Our target is a type II toxin-antitoxin system toxin of the RelE/ParE family, from Pseudomonadota: MWTQGGRRGCRPTKSCAAFANASPPPRRPVRISVSSEAQADFDAALDWYLGELAFDAADRFADAFERALTQLQSFPEMGSIGRYRTRVFILPTFPYSLIYRVSPDSVRIIALAHHARRPGYWAGRR

We start from this 65-residue minibinder: MSKKEIVELISNHFEELIKEYDFPPESVKWIREQLEMMKSNPNITLREIHKIAKGIQDLIKSLLQ

Predicted structure:
Amino acid sequence: MWTQGGRRGCRPTKSCAAFANASPPPRRPVRISVSSEAQADFDAALDWYLGELAFDAADRFADAFERALTQLQSFPEMGSIGRYRTRVFILPTFPYSLIYRVSPDSVRIIALAHHARRPGYWAGRR
Amino acid sequence: MSKKEIVELISNHFEELIKEYDFPPESVKWIREQLEMMKSNPNITLREIHKIAKGIQDLIKSLLQ
């Protein structure tokens, strides 16, 4: 004879009906791509940290970048609306922002912009 | 900096630490093997350089505790 744990042979019927206020299903992650120019932006930043022998900061920076990509895959409209049909996502604790565009099934990173650079320098990027 | 310049900078930094501290011989051997992998790869990427350097730095931190 089989029983579950402390259930002494009881079981209720019943279903708690699913109520209309159930959370929506999780969004599917969209495709994400990083343009060659955005990759170059990342490489330039990494070059700076490595040239300073700042290996821990380089590691944290690379981790922040990858986490931001993952977040944008799950929530493409999370960034603020920016210029030139872009959105802007600030990397936490670093002076860089991801500049990106949203399509129905994809996110394309077009720049990783240091906050001291001229705003909109990415305007011609795809 | 060029990748060659960055690799040289990092290598010199860690070799100076090896001269300054009396690290276990097996650790010195492992560090030098990591530096050689970095120096001998003409197509090495900045991300690969970072991973090698961070690994060496982490070992050194553990040895200096």

The site is a mostly helical stretch of the toxin, where hydrophobic F42, L46, L50, L53 and F55 lie among acidic D43, D47, D56 and D59. The binder meets it with helices 1 and 3. All structures and outcomes here are computed rather than measured, so every statement about binding rests on a prediction. We compare each variant with the best design so far, which we call the reference.

We begin in binder helix 3 with I49->A, and predicted binding is essentially unchanged. The isoleucine rests against target L50, while alanine has no consistent partner. Binder I6 and L46 now reach target L50, which may make up for the loss. We keep I49.

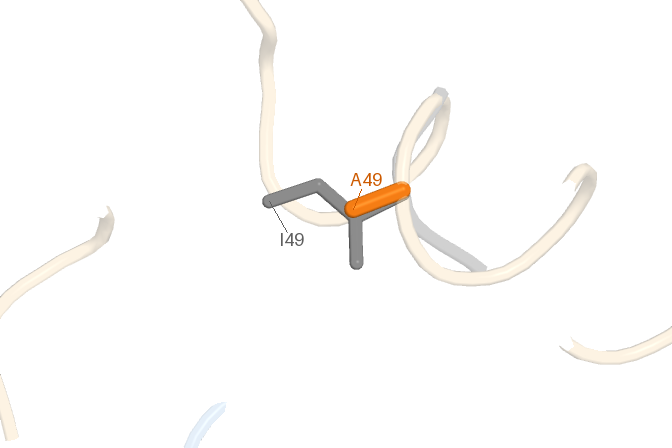
Binder I49->A, with the old binder overlaid on the new pose, the old side chain gray and the new one orange; target residues, otherwise blue, are too distant to be drawn. Dashes in these pictures mark polar contacts in a single prediction; a bond that most other predictions lack is treated as absent in the text.

In helix 1, L9->E weakens the modelled interaction. Leucine lies against target G51 and the loop residue L53, and the glutamate variant cannot be placed reliably. A charge is probably a poor match for this nonpolar patch.

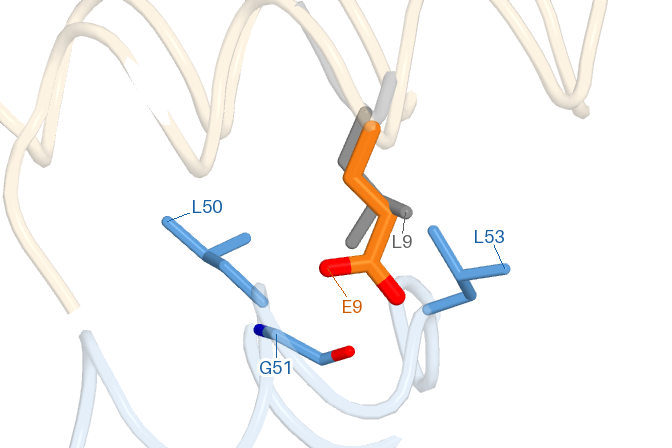
Binder L9->E beside target L50, G51 and L53.

At the same position, L9->F underperforms in silico. Its pose is uncertain too, so we cannot say what becomes of the contacts with target G51 and L53. Since phenylalanine is hydrophobic, leucine's size and shape seem to matter as well.

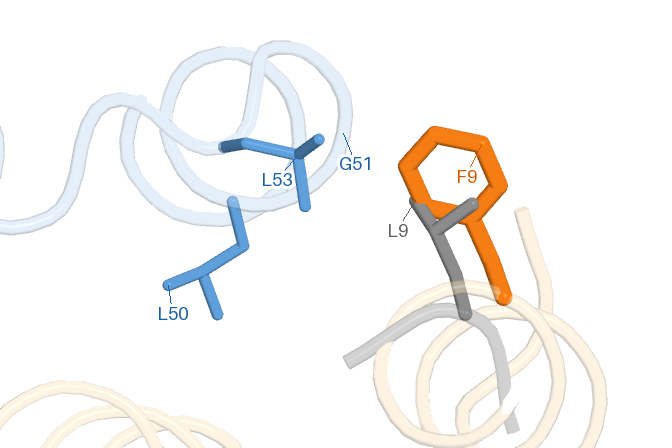
Binder L9->F beside target L50, G51 and L53.

In helix 3, A53->F is strongly disfavored by the calculation. The alanine's methyl group sits against target F55, and with a ring in its place no dependable pose emerges. There may simply be too little room.

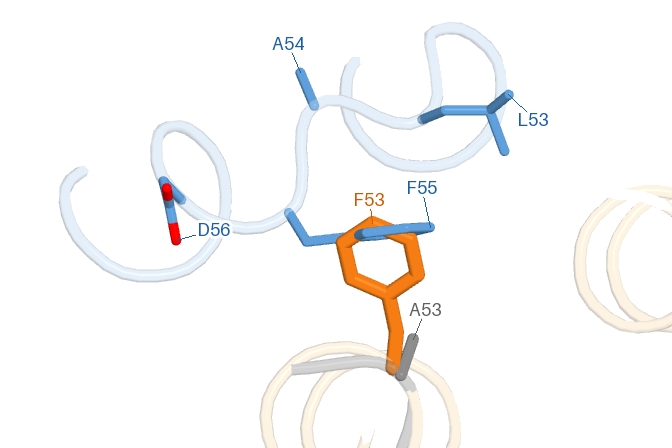
Binder A53->F, overlaid on the earlier design's pose, with target L53, A54, F55 and D56.

At the binder's N-terminus, M1->S leaves predicted binding about where it was. Methionine touches target G51, whereas serine only grazes target D47. The methionine contact appears dispensable, and the reference stays.

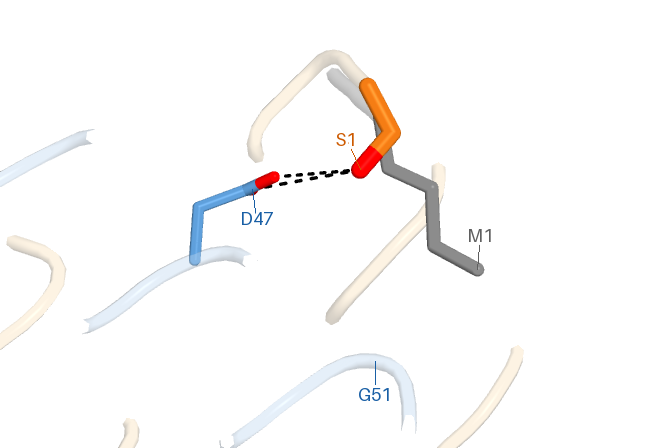
Binder M1->S with target D47 and G51.

With I6->F in helix 1, the modelled interaction gets much weaker. Isoleucine lies against target D47, but the variant has no trustworthy pose to inspect. A rigid aromatic ring may be too bulky where these helices meet.

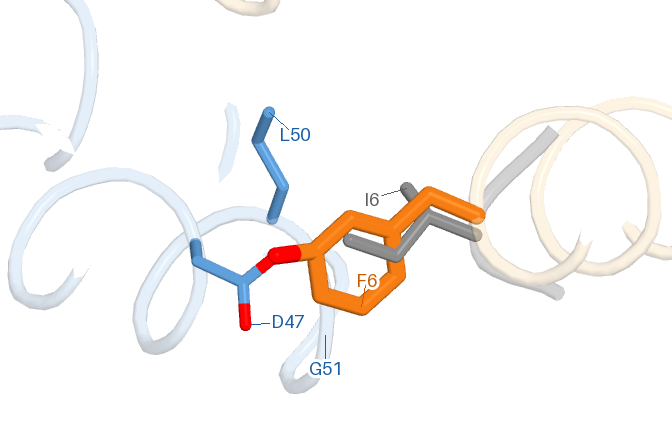
Binder I6->F with target D47, L50 and G51.

In helix 3, L46->K sharply reduces predicted binding. The binder's leucine touches target D43, L46 and D47. You might expect lysine to suit those aspartates, yet the model cannot settle on a placement. Perhaps accommodating a long side chain here costs more than its charge returns.

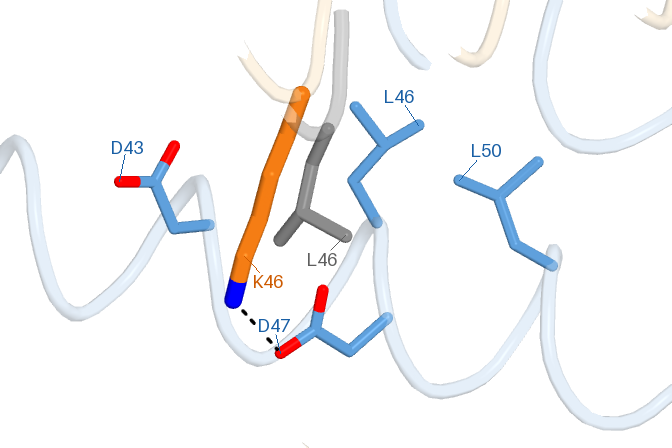
Binder L46->K with target D43, L46, D47 and L50.

Back in helix 1, I6->K is disfavored by the calculation. Isoleucine's neighbor, target D47, could in principle pair with lysine, but the pose is too uncertain to show a salt bridge. The position may need compact, nonpolar packing instead.

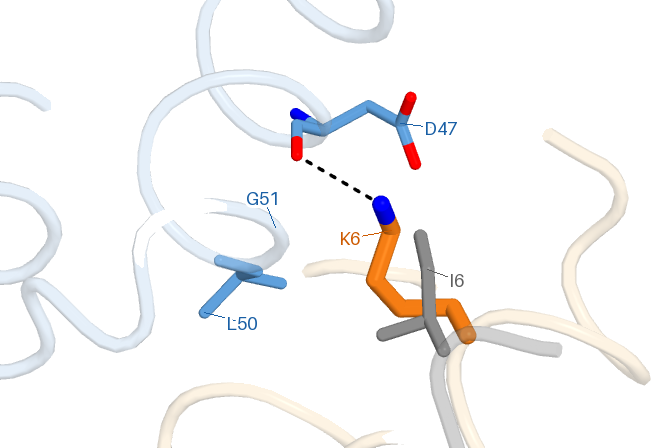
Binder I6->K with target D47, L50 and G51.

At that same position, I6->L improves predicted binding. The side chain's packing shifts from target D47 to target L50, and binder H50 gains a hydrogen bond to target D59. Leucine has isoleucine's size but branches farther from the backbone, which plausibly lets it reach a hydrophobic partner without adding bulk or charge. This variant becomes the reference.

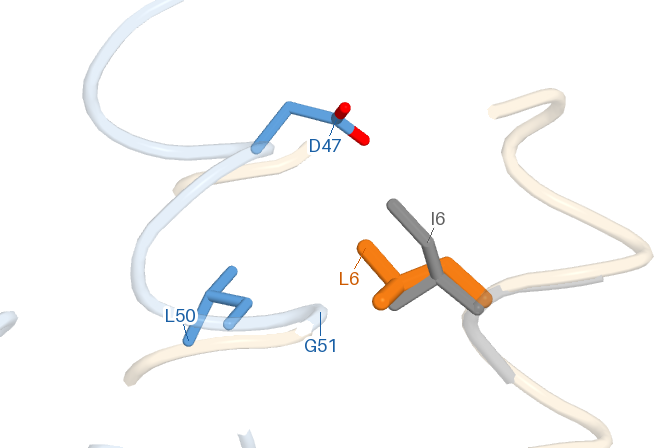
Binder I6->L with target D47, L50 and G51.

One helical turn along, I10->L underperforms the reference in silico. Both side chains touch target F55, but their neighbors adjust. Binder H13 picks up target F55 and binder H50 picks up target L46, while binder L9 loses target G51 and H50 loses its hydrogen bonding to target D59. Those losses apparently outweigh the gains, so I10 stays.

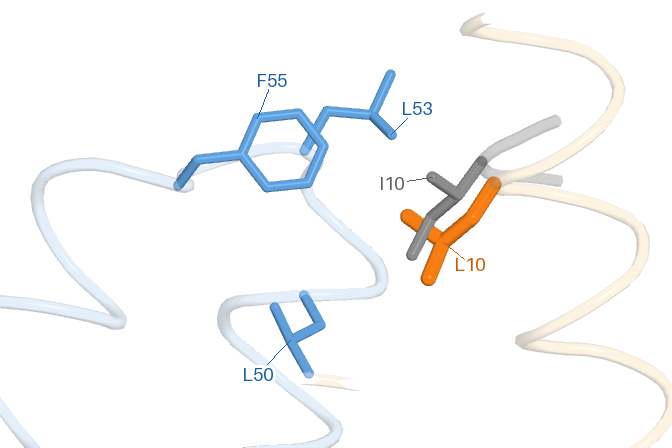
Binder I10->L with target L50, L53 and F55.

Farther along helix 1, H13->N makes the modelled interaction weaker. Asparagine still touches target L53, as histidine does, but binder H50 loses a hydrogen bond to target D59. The ring may help seat the binder as a whole, though the local contacts do not show how.

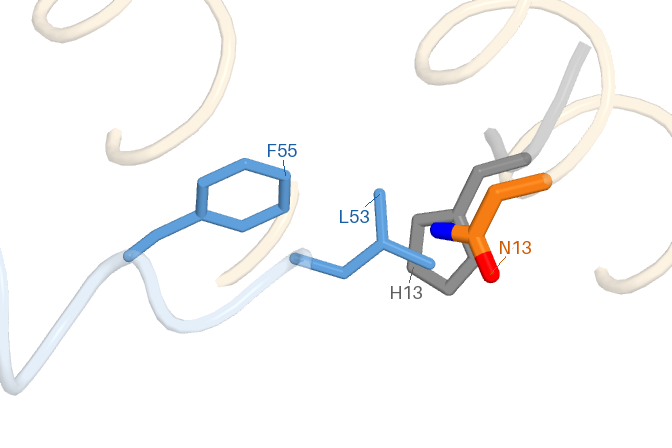
Binder H13->N with target L53 and F55.

We now see M1->S on the reference carrying L6, and the calculation is about neutral. Here the backbone of M1 hydrogen-bonds to target D47, while serine makes no lasting contact. Again the terminus seems to contribute little, and M1 stays.

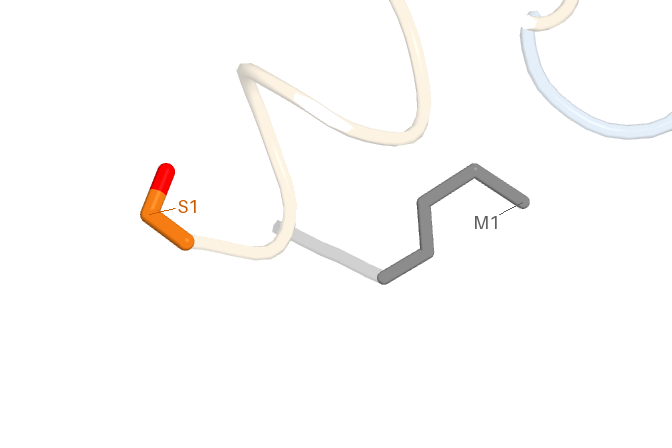
Binder M1->S, with the old binder overlaid on the new pose and no target residue near enough to draw.

In helix 3, L46->S makes the modelled interaction much stronger. Where leucine presses against target D43, L46 and D47, serine keeps the D43 contact and hydrogen-bonds to D47. Elsewhere, binder K3 forms a salt bridge with target D47, binder L6 also reaches that aspartate, and binder H13 meets target F55, although M1 gives up its backbone hydrogen bond. A small hydroxyl side chain probably suits this acidic spot and lets helix 1 settle against the target. The new reference carries both L6 and S46.

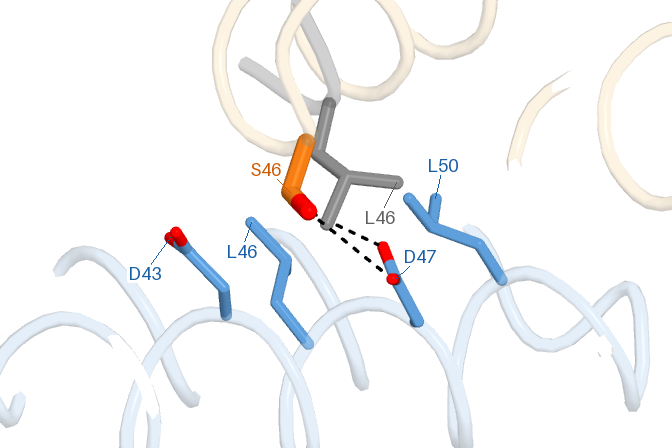
Binder L46->S with target D43, L46, D47 and L50.

From there, S46->Q greatly reduces predicted binding. Glutamine keeps the hydrogen bond to target D47 and touches target D43, L46 and D47. However, binder K3 and L6 both lose target D47, and binder H50 loses target L46. Polarity alone is evidently not enough. Taken with leucine and lysine, this suggests that a larger side chain here gets in the way of its neighbors' contacts. We keep S46.

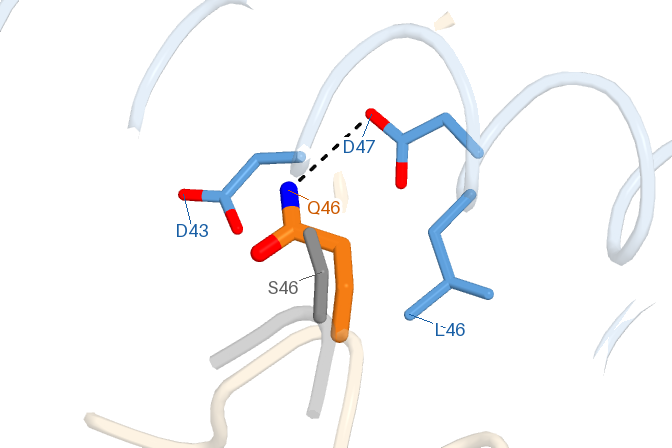
Binder S46->Q with target D43, L46 and D47.

In helix 1, H13->V underperforms by a wide margin in silico. Histidine now spans target L53 and F55, while valine reaches only L53. Binder L9 also loses target L53, and binder H50 loses target L46. As with asparagine, a smaller side chain seems unable to stand in for the ring, and valine's modest helix propensity may add to the cost.

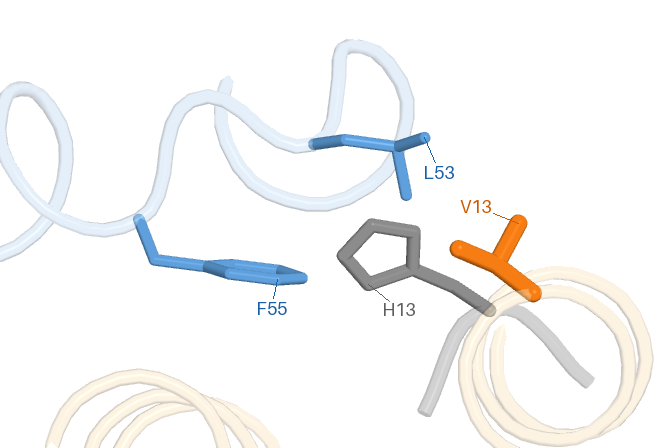
Binder H13->V with target L53 and F55.

In helix 3, A53->G makes no appreciable difference to predicted binding. Glycine only brushes alanine's partner, target F55, and binder H13 loses its contact with that ring. Set beside the phenylalanine variant, this suggests that staying small matters more here than the methyl contact. The reference keeps A53.

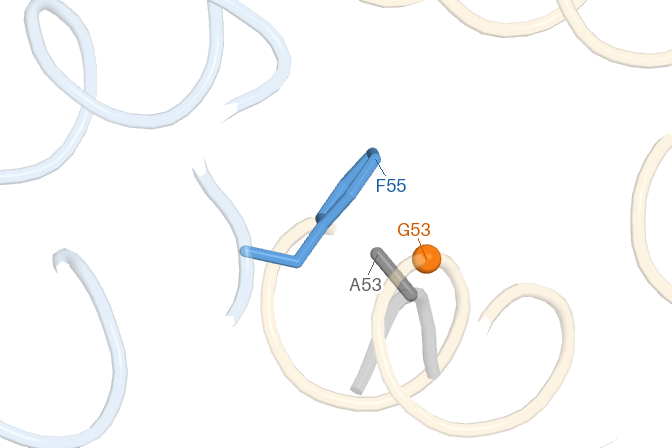
Binder A53->G with target F55.

One turn along, Q57->H is favored by the calculation. Glutamine lies against target F55, and histidine keeps that contact while adding a hydrogen bond to target D56. Its flat ring and polar nitrogens plausibly suit an aromatic residue and a carboxylate side by side. We carry this mutation forward.

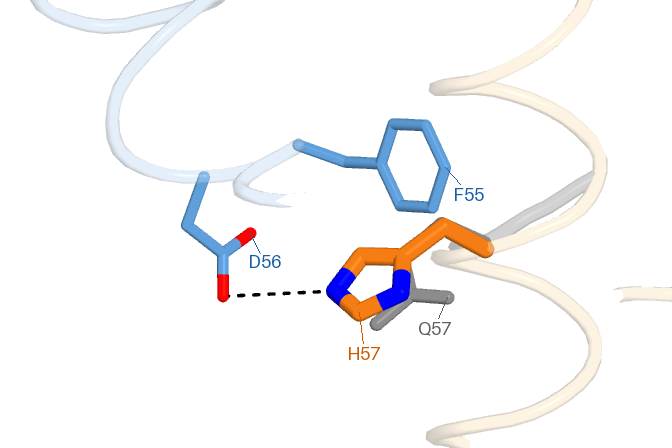
Binder Q57->H with target F55 and D56.

The best design of the series combines I6->L, L46->S and Q57->H. It far outperforms the starting design in silico, and its interface is predicted with confidence. Here is its sequence: MSKKELVELISNHFEELIKEYDFPPESVKWIREQLEMMKSNPNITSREIHKIAKGIHDLIKSLLQ

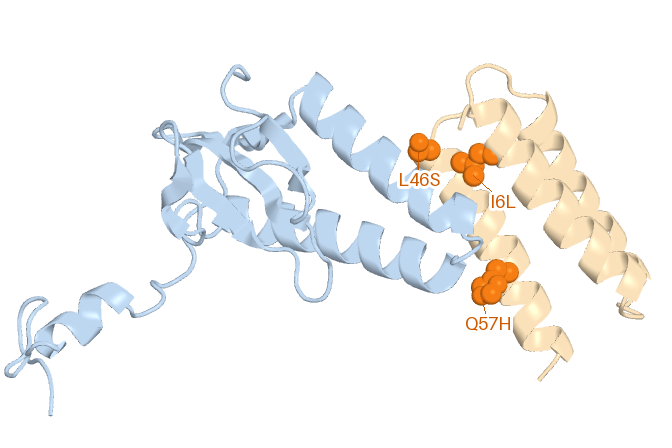
The whole final complex, with the target pale blue, the binder pale orange and the side chains from I6->L, L46->S and Q57->H as orange spheres.

So what does this target want from a binder? Along helix 1, the predictions favor closely fitted aliphatic side chains: leucine at 6 against target D47 and L50, leucine at 9 against target G51 and L53, and isoleucine at 10 against target F55. They also favor histidine at 13, spanning target L53 and F55. Binder F14, a small residue at 53 and histidine at 57 complete the packing around target F55.

For the acidic residues, the predictions favor well-placed hydrogen bonds, from a small serine at binder position 46 to target D47 and from binder H57 to target D56. In the model, binder H50 also hydrogen-bonds to target D59 while lying against target L46, L50 and A58. Salt bridges join binder K3 to target D47, binder R47 to target E66, binder K54 to target D56 and D59, and binder K61 to target D56, although no variant tests H50 or these basic residues directly. Binder positions 1 and 49 tolerate the smaller residues tried.

The predictions disfavor phenylalanine at binder positions 6, 9 and 53, glutamate at 9, leucine at 10, asparagine or valine at 13, and long side chains at 46. They also disfavor lysine at 6 and 46, despite the aspartates nearby. At those positions, a side chain's fit appears to count for more than a complementary charge.